# Mutating a nanobody against a Sphingomonas DUF4402 protein

The target was a DUF4402 domain-containing protein from Sphingomonas, possibly a single domain of it. The site was a patch of β-strands and adjoining loops, mixing hydrophobic, polar and charged side chains.

Target sequence: MPRRFITSCPRTCVGAATVLCALLASTSASATAVAGAASVTIVAPVIAREEAPLAFGSIDSSSSGVVLTVNPDGTTRCSRAASCTGRASPAIFALTGTAGERVGVTVTDHATLSSAAGDSLQVALTLGSPQLDLIAGKARVAIGGEIIVPAGQAPGGYHGAFHVDVDYQ

Starting nanobody (VHH): EVQLVESGGGLVQPGGSLRLSCAASGGTFRIRTMGWFRQAPGKEREFVAAIMLNLDQTAYADSVKGRFTISADNSKNTAYLQMNSLKPEDTAVYYCAKSTGGYNWDWGQGTLVTVSS

Modelled complex:
């Protein structure tokens, strides 16, 4: 193990010991210099793409008011099962950004759905997860909703929009 | 967690009136919708009425439309059900319910309403 215990000078190397001490003094001047490190992370913009809209299917309120809940996990609850038909599903947004980073998500509290005739309904929106990790630079956010449809609501297709905000944390 | 406390149930004659109250307290979630369901003996729980807090949008079961009125005091997180022209068929345990927007309904303990002569 000769190299890690070369701390002692042999007696036969007095001149070598003096030269070694001088070299150590020279290396002491070099030992006052230390390498520093610097780093920065440049993040990609978060891009959100809608993969699925928030959908409530078809609701028959002709004989009774209806409350329909679409949960972010895809489950649904209708106050009168016979009144709720068709596909009801949460909105899904695909997020892309810098892998390993965390994003915060917010959504507007309510959305207004309107028909061509100008009738309206309100939807209470619910976010599945307010914070998400970008696994391999990707995540999905689900948005559910709850709608209350009065008895005798005007028939027709009702549509609207809502806002989703995503920011690095 | 949010606690729901119902009050105002009781015995009333046909044609009479009752007012149910449901106060929500505790919890950190913002309550979006409040309402009532009812369960008569031997029957499944059925929807009665709901209101979106802050938006004054309501829905009623057809069997109670025109007789029952749901309202809310958002400053107290309290919903009210005014029940007029009560019929024997309205006899049930009335459960207050809440929703935080897209999640399952949560229930109170219930209050008994009996309509009989």
């Amino acid at each position: 193990m000769p190299r890690r215990f070369i701390t002692s000078c042999p007696r036969t190397c007095v001149g070598a010991a003096t030269v070694l001490c001088a070299l150590l003094a020279s290396t002491s001047a070099s030992a006052t210099a230390v390498a520093g490190a610097a780093s920065v992370t440049i993040v990609a913009p978060v891009i959100a793409r809608e993969e699925a809209p928030l959908a409530f299917g078809s609701i028959d309120s002709s004989s009774s008011g209806v409350v329909l809940t679409v949960n972010p996990d895809g489950t649904t609850r209708c106050s009168r099962a016979a009144s709720c038909t068709g596909r009801a599903s949460p909105a899904i947004f695909a997020l892309t950004g810098t892998a390993g980073e965390r994003v915060g998500v917010t959504v507007t509290d309510h959305a207004t759905l309107s028909s061509a005739a100008g009738d309206s309904l309100q939807v209470a929106l619910t976010l599945g997860s307010p914070q998400l990790d970008l696994i391999a630079g990707k995540a999905r956010v689900a948005i559910g909703g709850e709608i209350i449809v009065p008895a005798g609501q005007a028939p027709g297709g009702y549509h609207g929009a809502f806002h989703v905000d995503v920011d690095y944390q | 967690e949010v606690q729901l406390v119902e009050s105002g149930g009781g015995l009333v004659q046909p044609g009479g009136s009752l007012r149910l109250s449901c106060a929500a307290s505790g919890g950190t979630f913002r309550i979006r919708t409040m309402g009532w369901f009812r369960q008569a003996p031997g029957k499944e729980r059925e929807f009665v009425a709901a209101i979106m807090l802050n938006l004054d949008q309501t829905a009623y079961a057809d069997s109670v439309k025109g007789r029952f009125t749901i309202s809310a005091d958002n400053s107290k997180n309290t919903a009210y059900l005014q029940m007029n022209s009560l019929k024997p068929e309205d006899t049930a345990v009335y459960y207050c319910a809440k929703s935080t927007g897209g999640y399952n309904w949560d229930w109170g303990q219930g209050t008994l309403v009996t309509v009989s002569s």

Numbering runs sequentially along each chain, without an antibody scheme. All structures and binding effects are model predictions, and experiments might show something different. Mutations were always in the nanobody, and each variant was built on and compared with the reference, meaning the best design up to that point.

## Variant 1: M52R

M52R was predicted to weaken binding. M52, in CDR2, had rested against target Q122, I147 and I148, and with arginine the complex could not be modelled reliably. A charge on this partly hydrophobic patch may have been costly in the starting background.

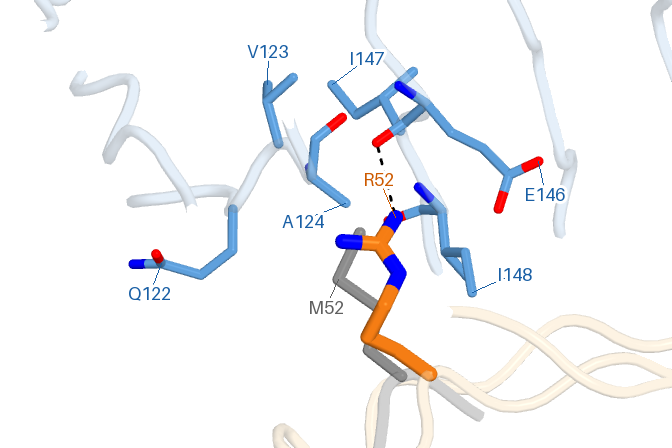
M52R near target Q122, E146 and I148, with the old side chain gray, the new one orange and target residues blue. Throughout, dashed lines are the polar contacts of just the one model drawn; the text follows the consensus of the predictions, so the two can differ.

## Variant 2: M52L

M52L was also inferior by the score, and its docking was uncertain. Leucine kept the hydrophobic character, but it is shorter and branched, so it may not have followed the target surface as methionine did.

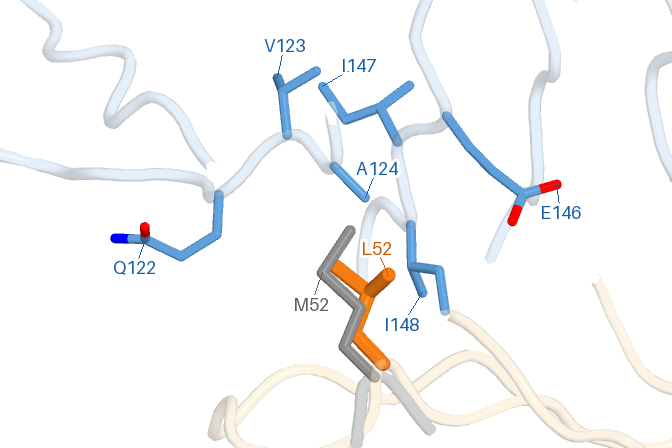
M52L beside target Q122, I147 and I148.

## Variant 3: T33S

T33S was predicted to strengthen binding and became the reference. This CDR1 residue kept its hydrogen bond to target E146, so the threonine methyl appeared dispensable. Nanobody G102 gained a backbone hydrogen bond to target N71, while R32 lost one to the target D109 backbone. The benefit may have come from this small resettling.

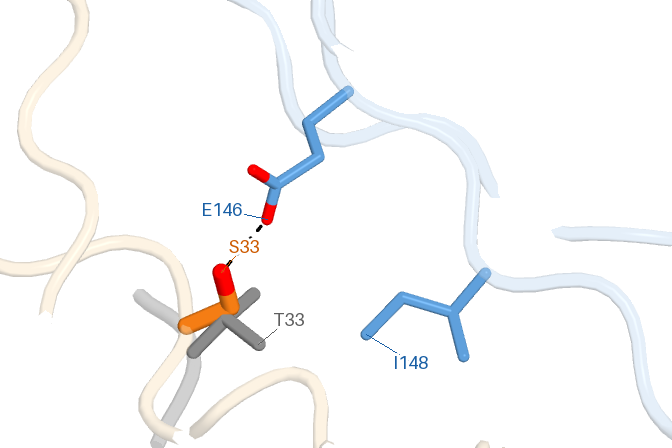
T33S with target E146 and I148.

## Variant 4: Q57D

Q57D was predicted to diminish binding sharply. The CDR2 glutamine had lain against target Q122 and I148 and hydrogen-bonded to their backbones. Aspartate is shorter and cannot donate such bonds, which may have mattered with no compensating change nearby. No dependable binding mode emerged.

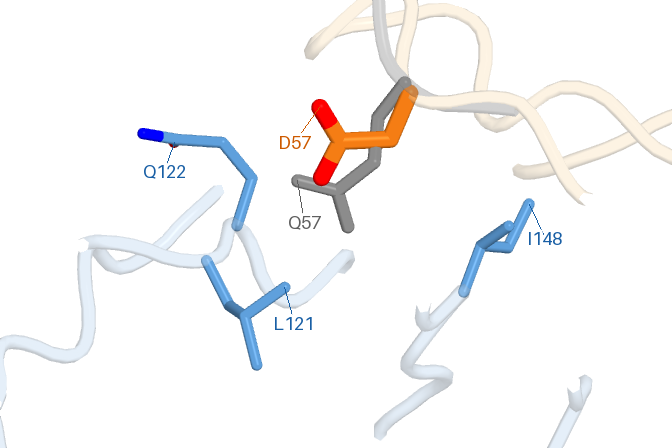
Q57D laid onto the earlier design's pose, near target Q122 and I148.

## Variant 5: G102K + Y103F

G102K + Y103F was inferior by the score. Both CDR3 residues had hydrogen-bonded to target N71 through their backbones, and Y103 also leaned on target T75. Replacing glycine could have restricted the loop, but the placement was uncertain and the two effects could not be separated.

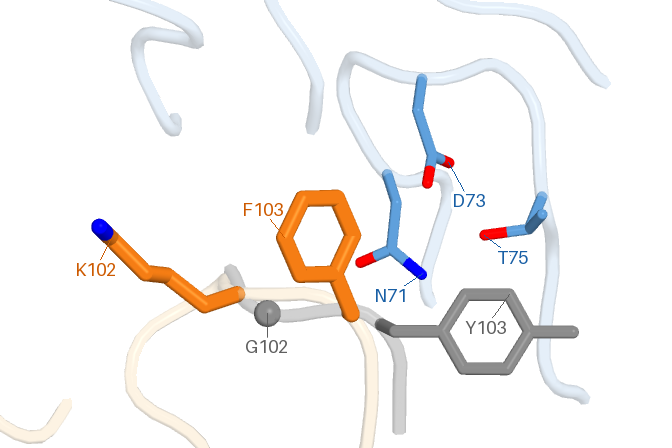
G102K + Y103F near target N71, D73 and T75.

## Variant 6: Q57R

With Q57R, binding was predicted to weaken greatly, and the model found no convincing arrangement. Arginine can donate hydrogen bonds, so that ability alone was apparently not enough to replace glutamine at target Q122 and I148. Its length or positive charge may have interfered.

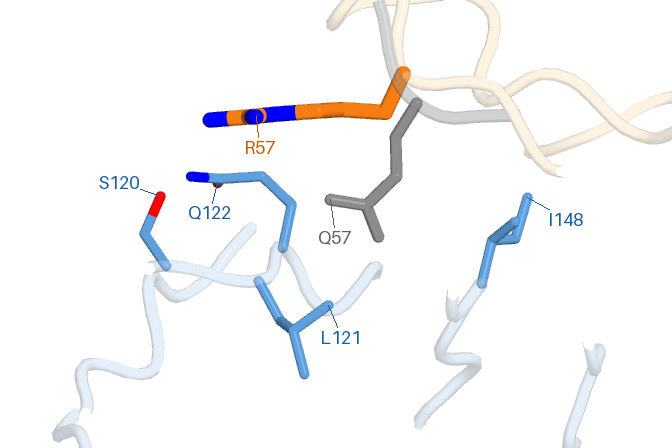
Q57R beside target Q122 and I148.

## Variant 7: M52L

M52L, now on the S33 reference, was again predicted to diminish binding. Methionine here covered target Q122, V123, A124 and I148, while the leucine variant could not be placed reliably. The repeat suggested that hydrophobicity could not substitute for a long, flexible side chain.

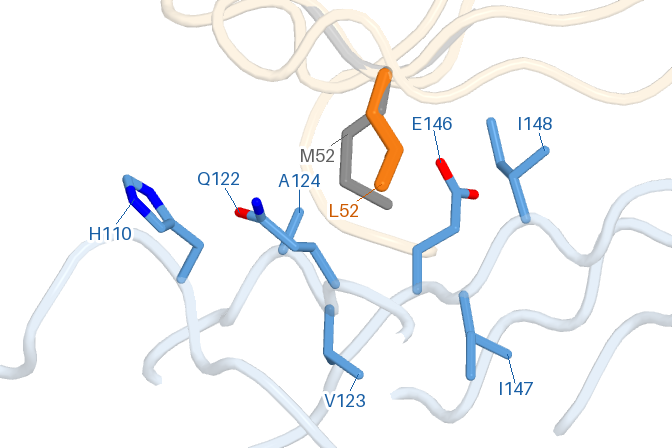
M52L with target Q122, V123, A124 and I148.

## Variant 8: R32L

R32L was predicted to boost binding substantially and was carried forward. The CDR1 arginine had touched target A124 and hydrogen-bonded to the L125 backbone. Leucine instead nestled against target A124, T126 and E146, whose carbon atoms plausibly suited a compact nonpolar group.

Nanobody R30 also rearranged, trading its salt bridge with target D109 for close contact with that residue and hydrogen bonds to the D109 and L125 backbones. It thus took over the polar role of R32.

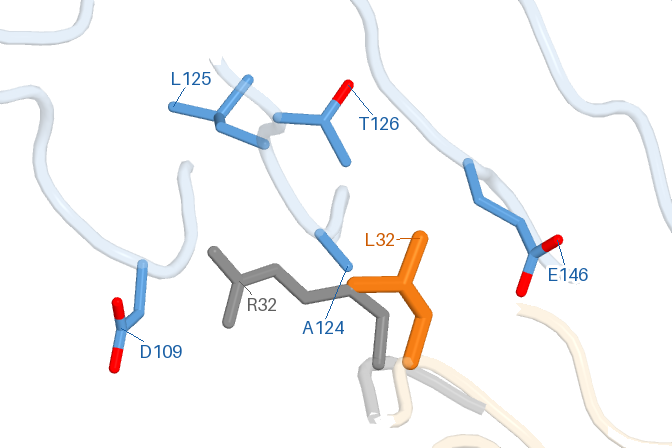
R32L among target A124, L125, T126 and E146.

## Variant 9: R30K + N104D

R30K + N104D was predicted to weaken binding. Lysine formed a salt bridge with target D109 but lost arginine's hydrogen bonds to the D109 and L125 backbones. CDR3 position 104 only grazed target R77, before and after. The lost bonds were the likelier cause, since arginine's broad guanidinium bridges carbonyls well, though neither mutation was tested alone.

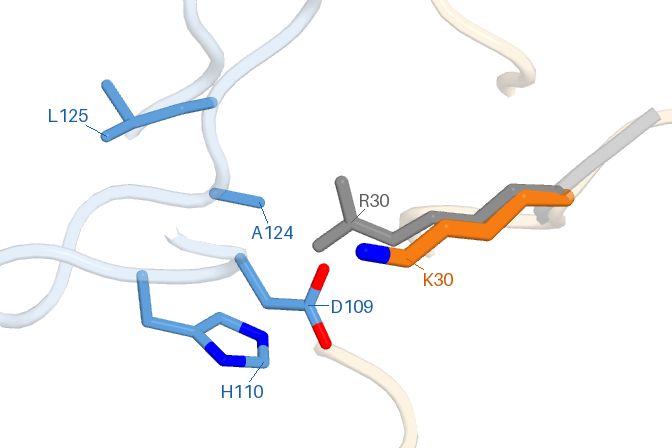
R30K near target D109 and L125.

## Variant 10: A59I + T100Q

By the score, A59I + T100Q was far inferior. A59, in CDR2, had sat against target G65, next to the backbone hydrogen bond between nanobody Y60 and that glycine. T100, in CDR3, had made no lasting target contact. Isoleucine may have crowded the close backbone approach, but no reliable structure was available to check this.

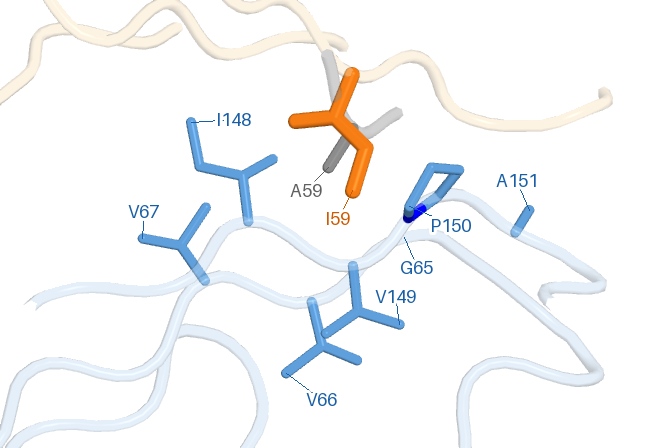
A59I near target G65, V66 and V67.

## Variant 11: L55D + Y103L

A large weakening of binding was predicted for L55D + Y103L, with the docking unresolved. L55, in CDR2, had contacted target H110 and Q122, and the Y103 backbone had hydrogen-bonded to target R77. Aspartate may have spoiled a nonpolar contact, although the CDR3 mutation could also have contributed.

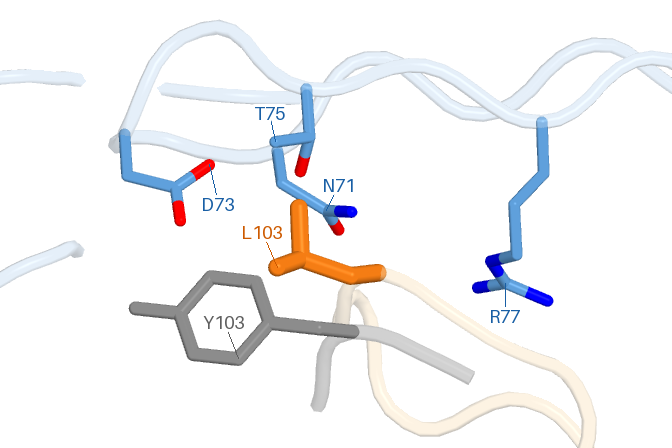
Y103L laid onto the earlier design's pose, near target N71, T75 and R77.

## Variant 12: S33L + S99G

S33L + S99G was predicted to diminish binding severely. Both serines had hydrogen-bonded to target E146, and S99, in CDR3, also to target R77. The complex could not be modelled dependably. Removing both hydroxyls probably left the glutamate short of partners, and leucine added bulk as well.

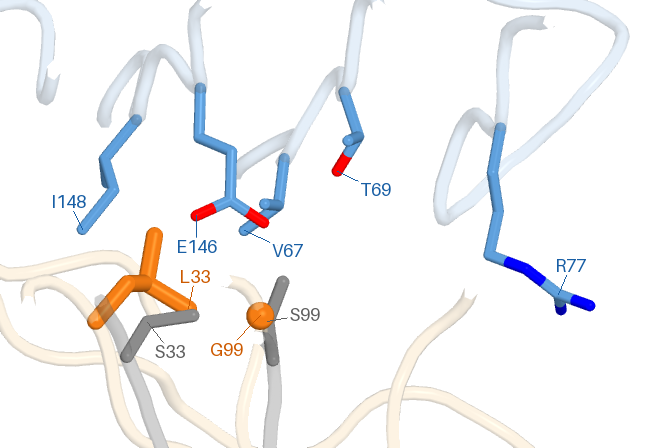
S33L + S99G near target R77 and E146.

## Variant 13: Y103P + N104D

Y103P + N104D was superior by the score and became the reference. Position 103 lost its backbone hydrogen bond to target R77, and proline only brushed target N71, T75 and R77. D104 stayed at the fringe of R77. These contacts did not explain the gain, though proline may have stiffened CDR3, or aspartate may have attracted the arginine from a distance.

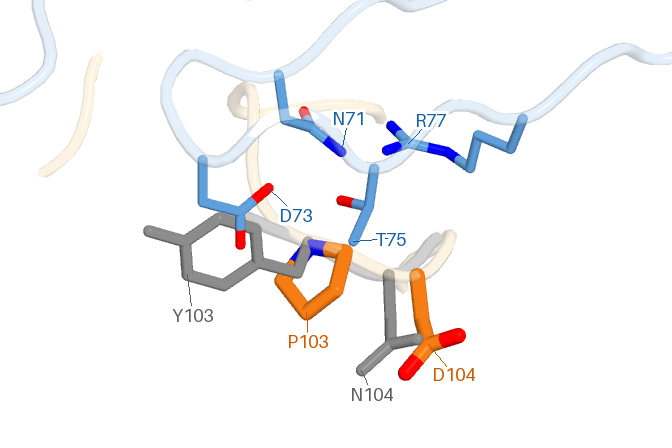
Y103P + N104D near target N71, T75 and R77.

## Variant 14: L32R + G101P

L32R + G101P was predicted to weaken binding greatly. The restored arginine touched target A124 and hydrogen-bonded to T126, but brought its positive charge near target R77. In CDR3, P101 kept only a faint contact with target N71, where glycine had also skimmed P72, R77 and T126.

Nanobody R30 lost its hydrogen bonds to the target D109 and L125 backbones, and M52 left target V123, while Y60 gained a backbone bond to target S64. This fit the earlier preference for leucine at 32, though proline may have shared the blame.

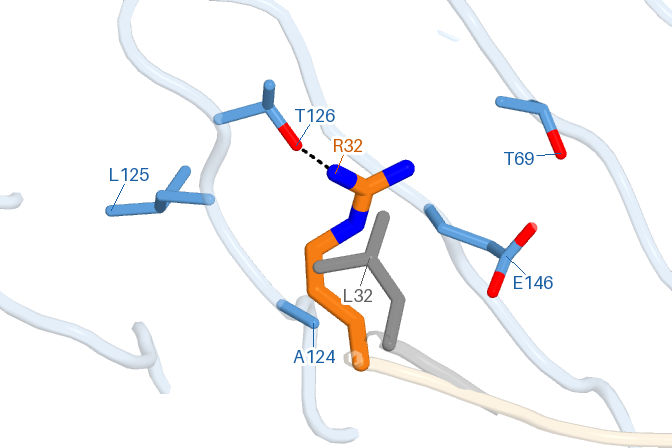
L32R beside target A124, T126 and E146.

## Variant 15: L32F + M52L

L32F + M52L came out far inferior by the score. Phenylalanine kept target A124 and T126 but lost E146. L52 retained only target I148, giving up Q122, V123 and A124, and framework D62 lost its backbone hydrogen bond to target S64. M52L had already fared poorly alone, so phenylalanine's own effect remained unclear.

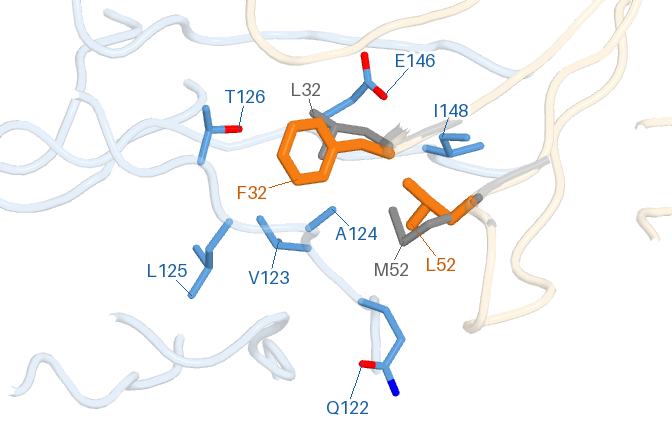
L32F + M52L near target A124, T126, E146 and I148.

## Variant 16: M52R + Q57D

M52R + Q57D was predicted to strengthen binding and was kept. R52 lay along target A124, E146 and I148, forming a salt bridge with E146 and a hydrogen bond to its backbone. D57 lost glutamine's hydrogen bond to the target I148 backbone but rested against Q122 and I148.

Each mutation had been unfavorable alone on an earlier reference. The aspartate may have balanced the arginine's charge or made room for it, but the intervening mutations could also have changed what these positions tolerated.

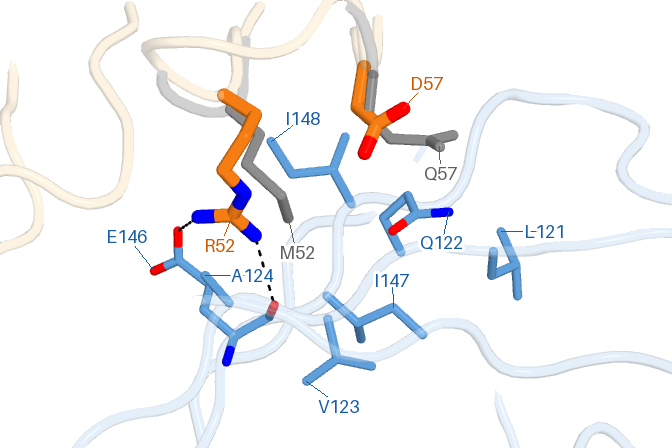
M52R + Q57D with target Q122, A124, E146 and I148.

## The final design

Variant 16 was the best overall, carrying R32L + T33S + M52R + Q57D + Y103P + N104D. It was far superior to the start by the score, and its interface was modelled with confidence.

Final nanobody: EVQLVESGGGLVQPGGSLRLSCAASGGTFRILSMGWFRQAPGKEREFVAAIRLNLDDTAYADSVKGRFTISADNSKNTAYLQMNSLKPEDTAVYYCAKSTGGPDWDWGQGTLVTVSS

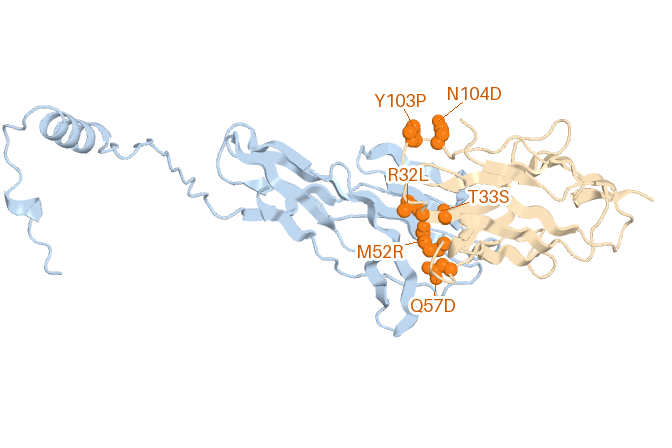
The whole final complex, with the target pale blue, the nanobody pale orange and side chains that differ from the start as orange spheres.

## What this target wants from a binder

The predictions favored surrounding target E146 with polar partners: small hydroxyl side chains at nanobody positions 33 and 99, and arginine at 52 together with aspartate at 57. In CDR1, they favored leucine at 32 against target T126 and E146, with arginine at 30 reaching the D109 and L125 backbones.

In CDR3, the favored combination was P103 with D104, alongside G102, whose backbone bonded to target N71 and R77. L55 against target Q122 and the small A59 against G65 were retained, though each was only challenged in a double mutant. Nanobody F37, F47 and W105 covered the target V67, R77 and S79 region, and Y60 and D62 made backbone bonds to the S63–G65 loop. Those five were never varied.

The predictions argued against arginine at 32 or 57, leucine at 52, and removing both serine hydroxyls near target E146. They also cautioned against introducing R52 or D57 without the other.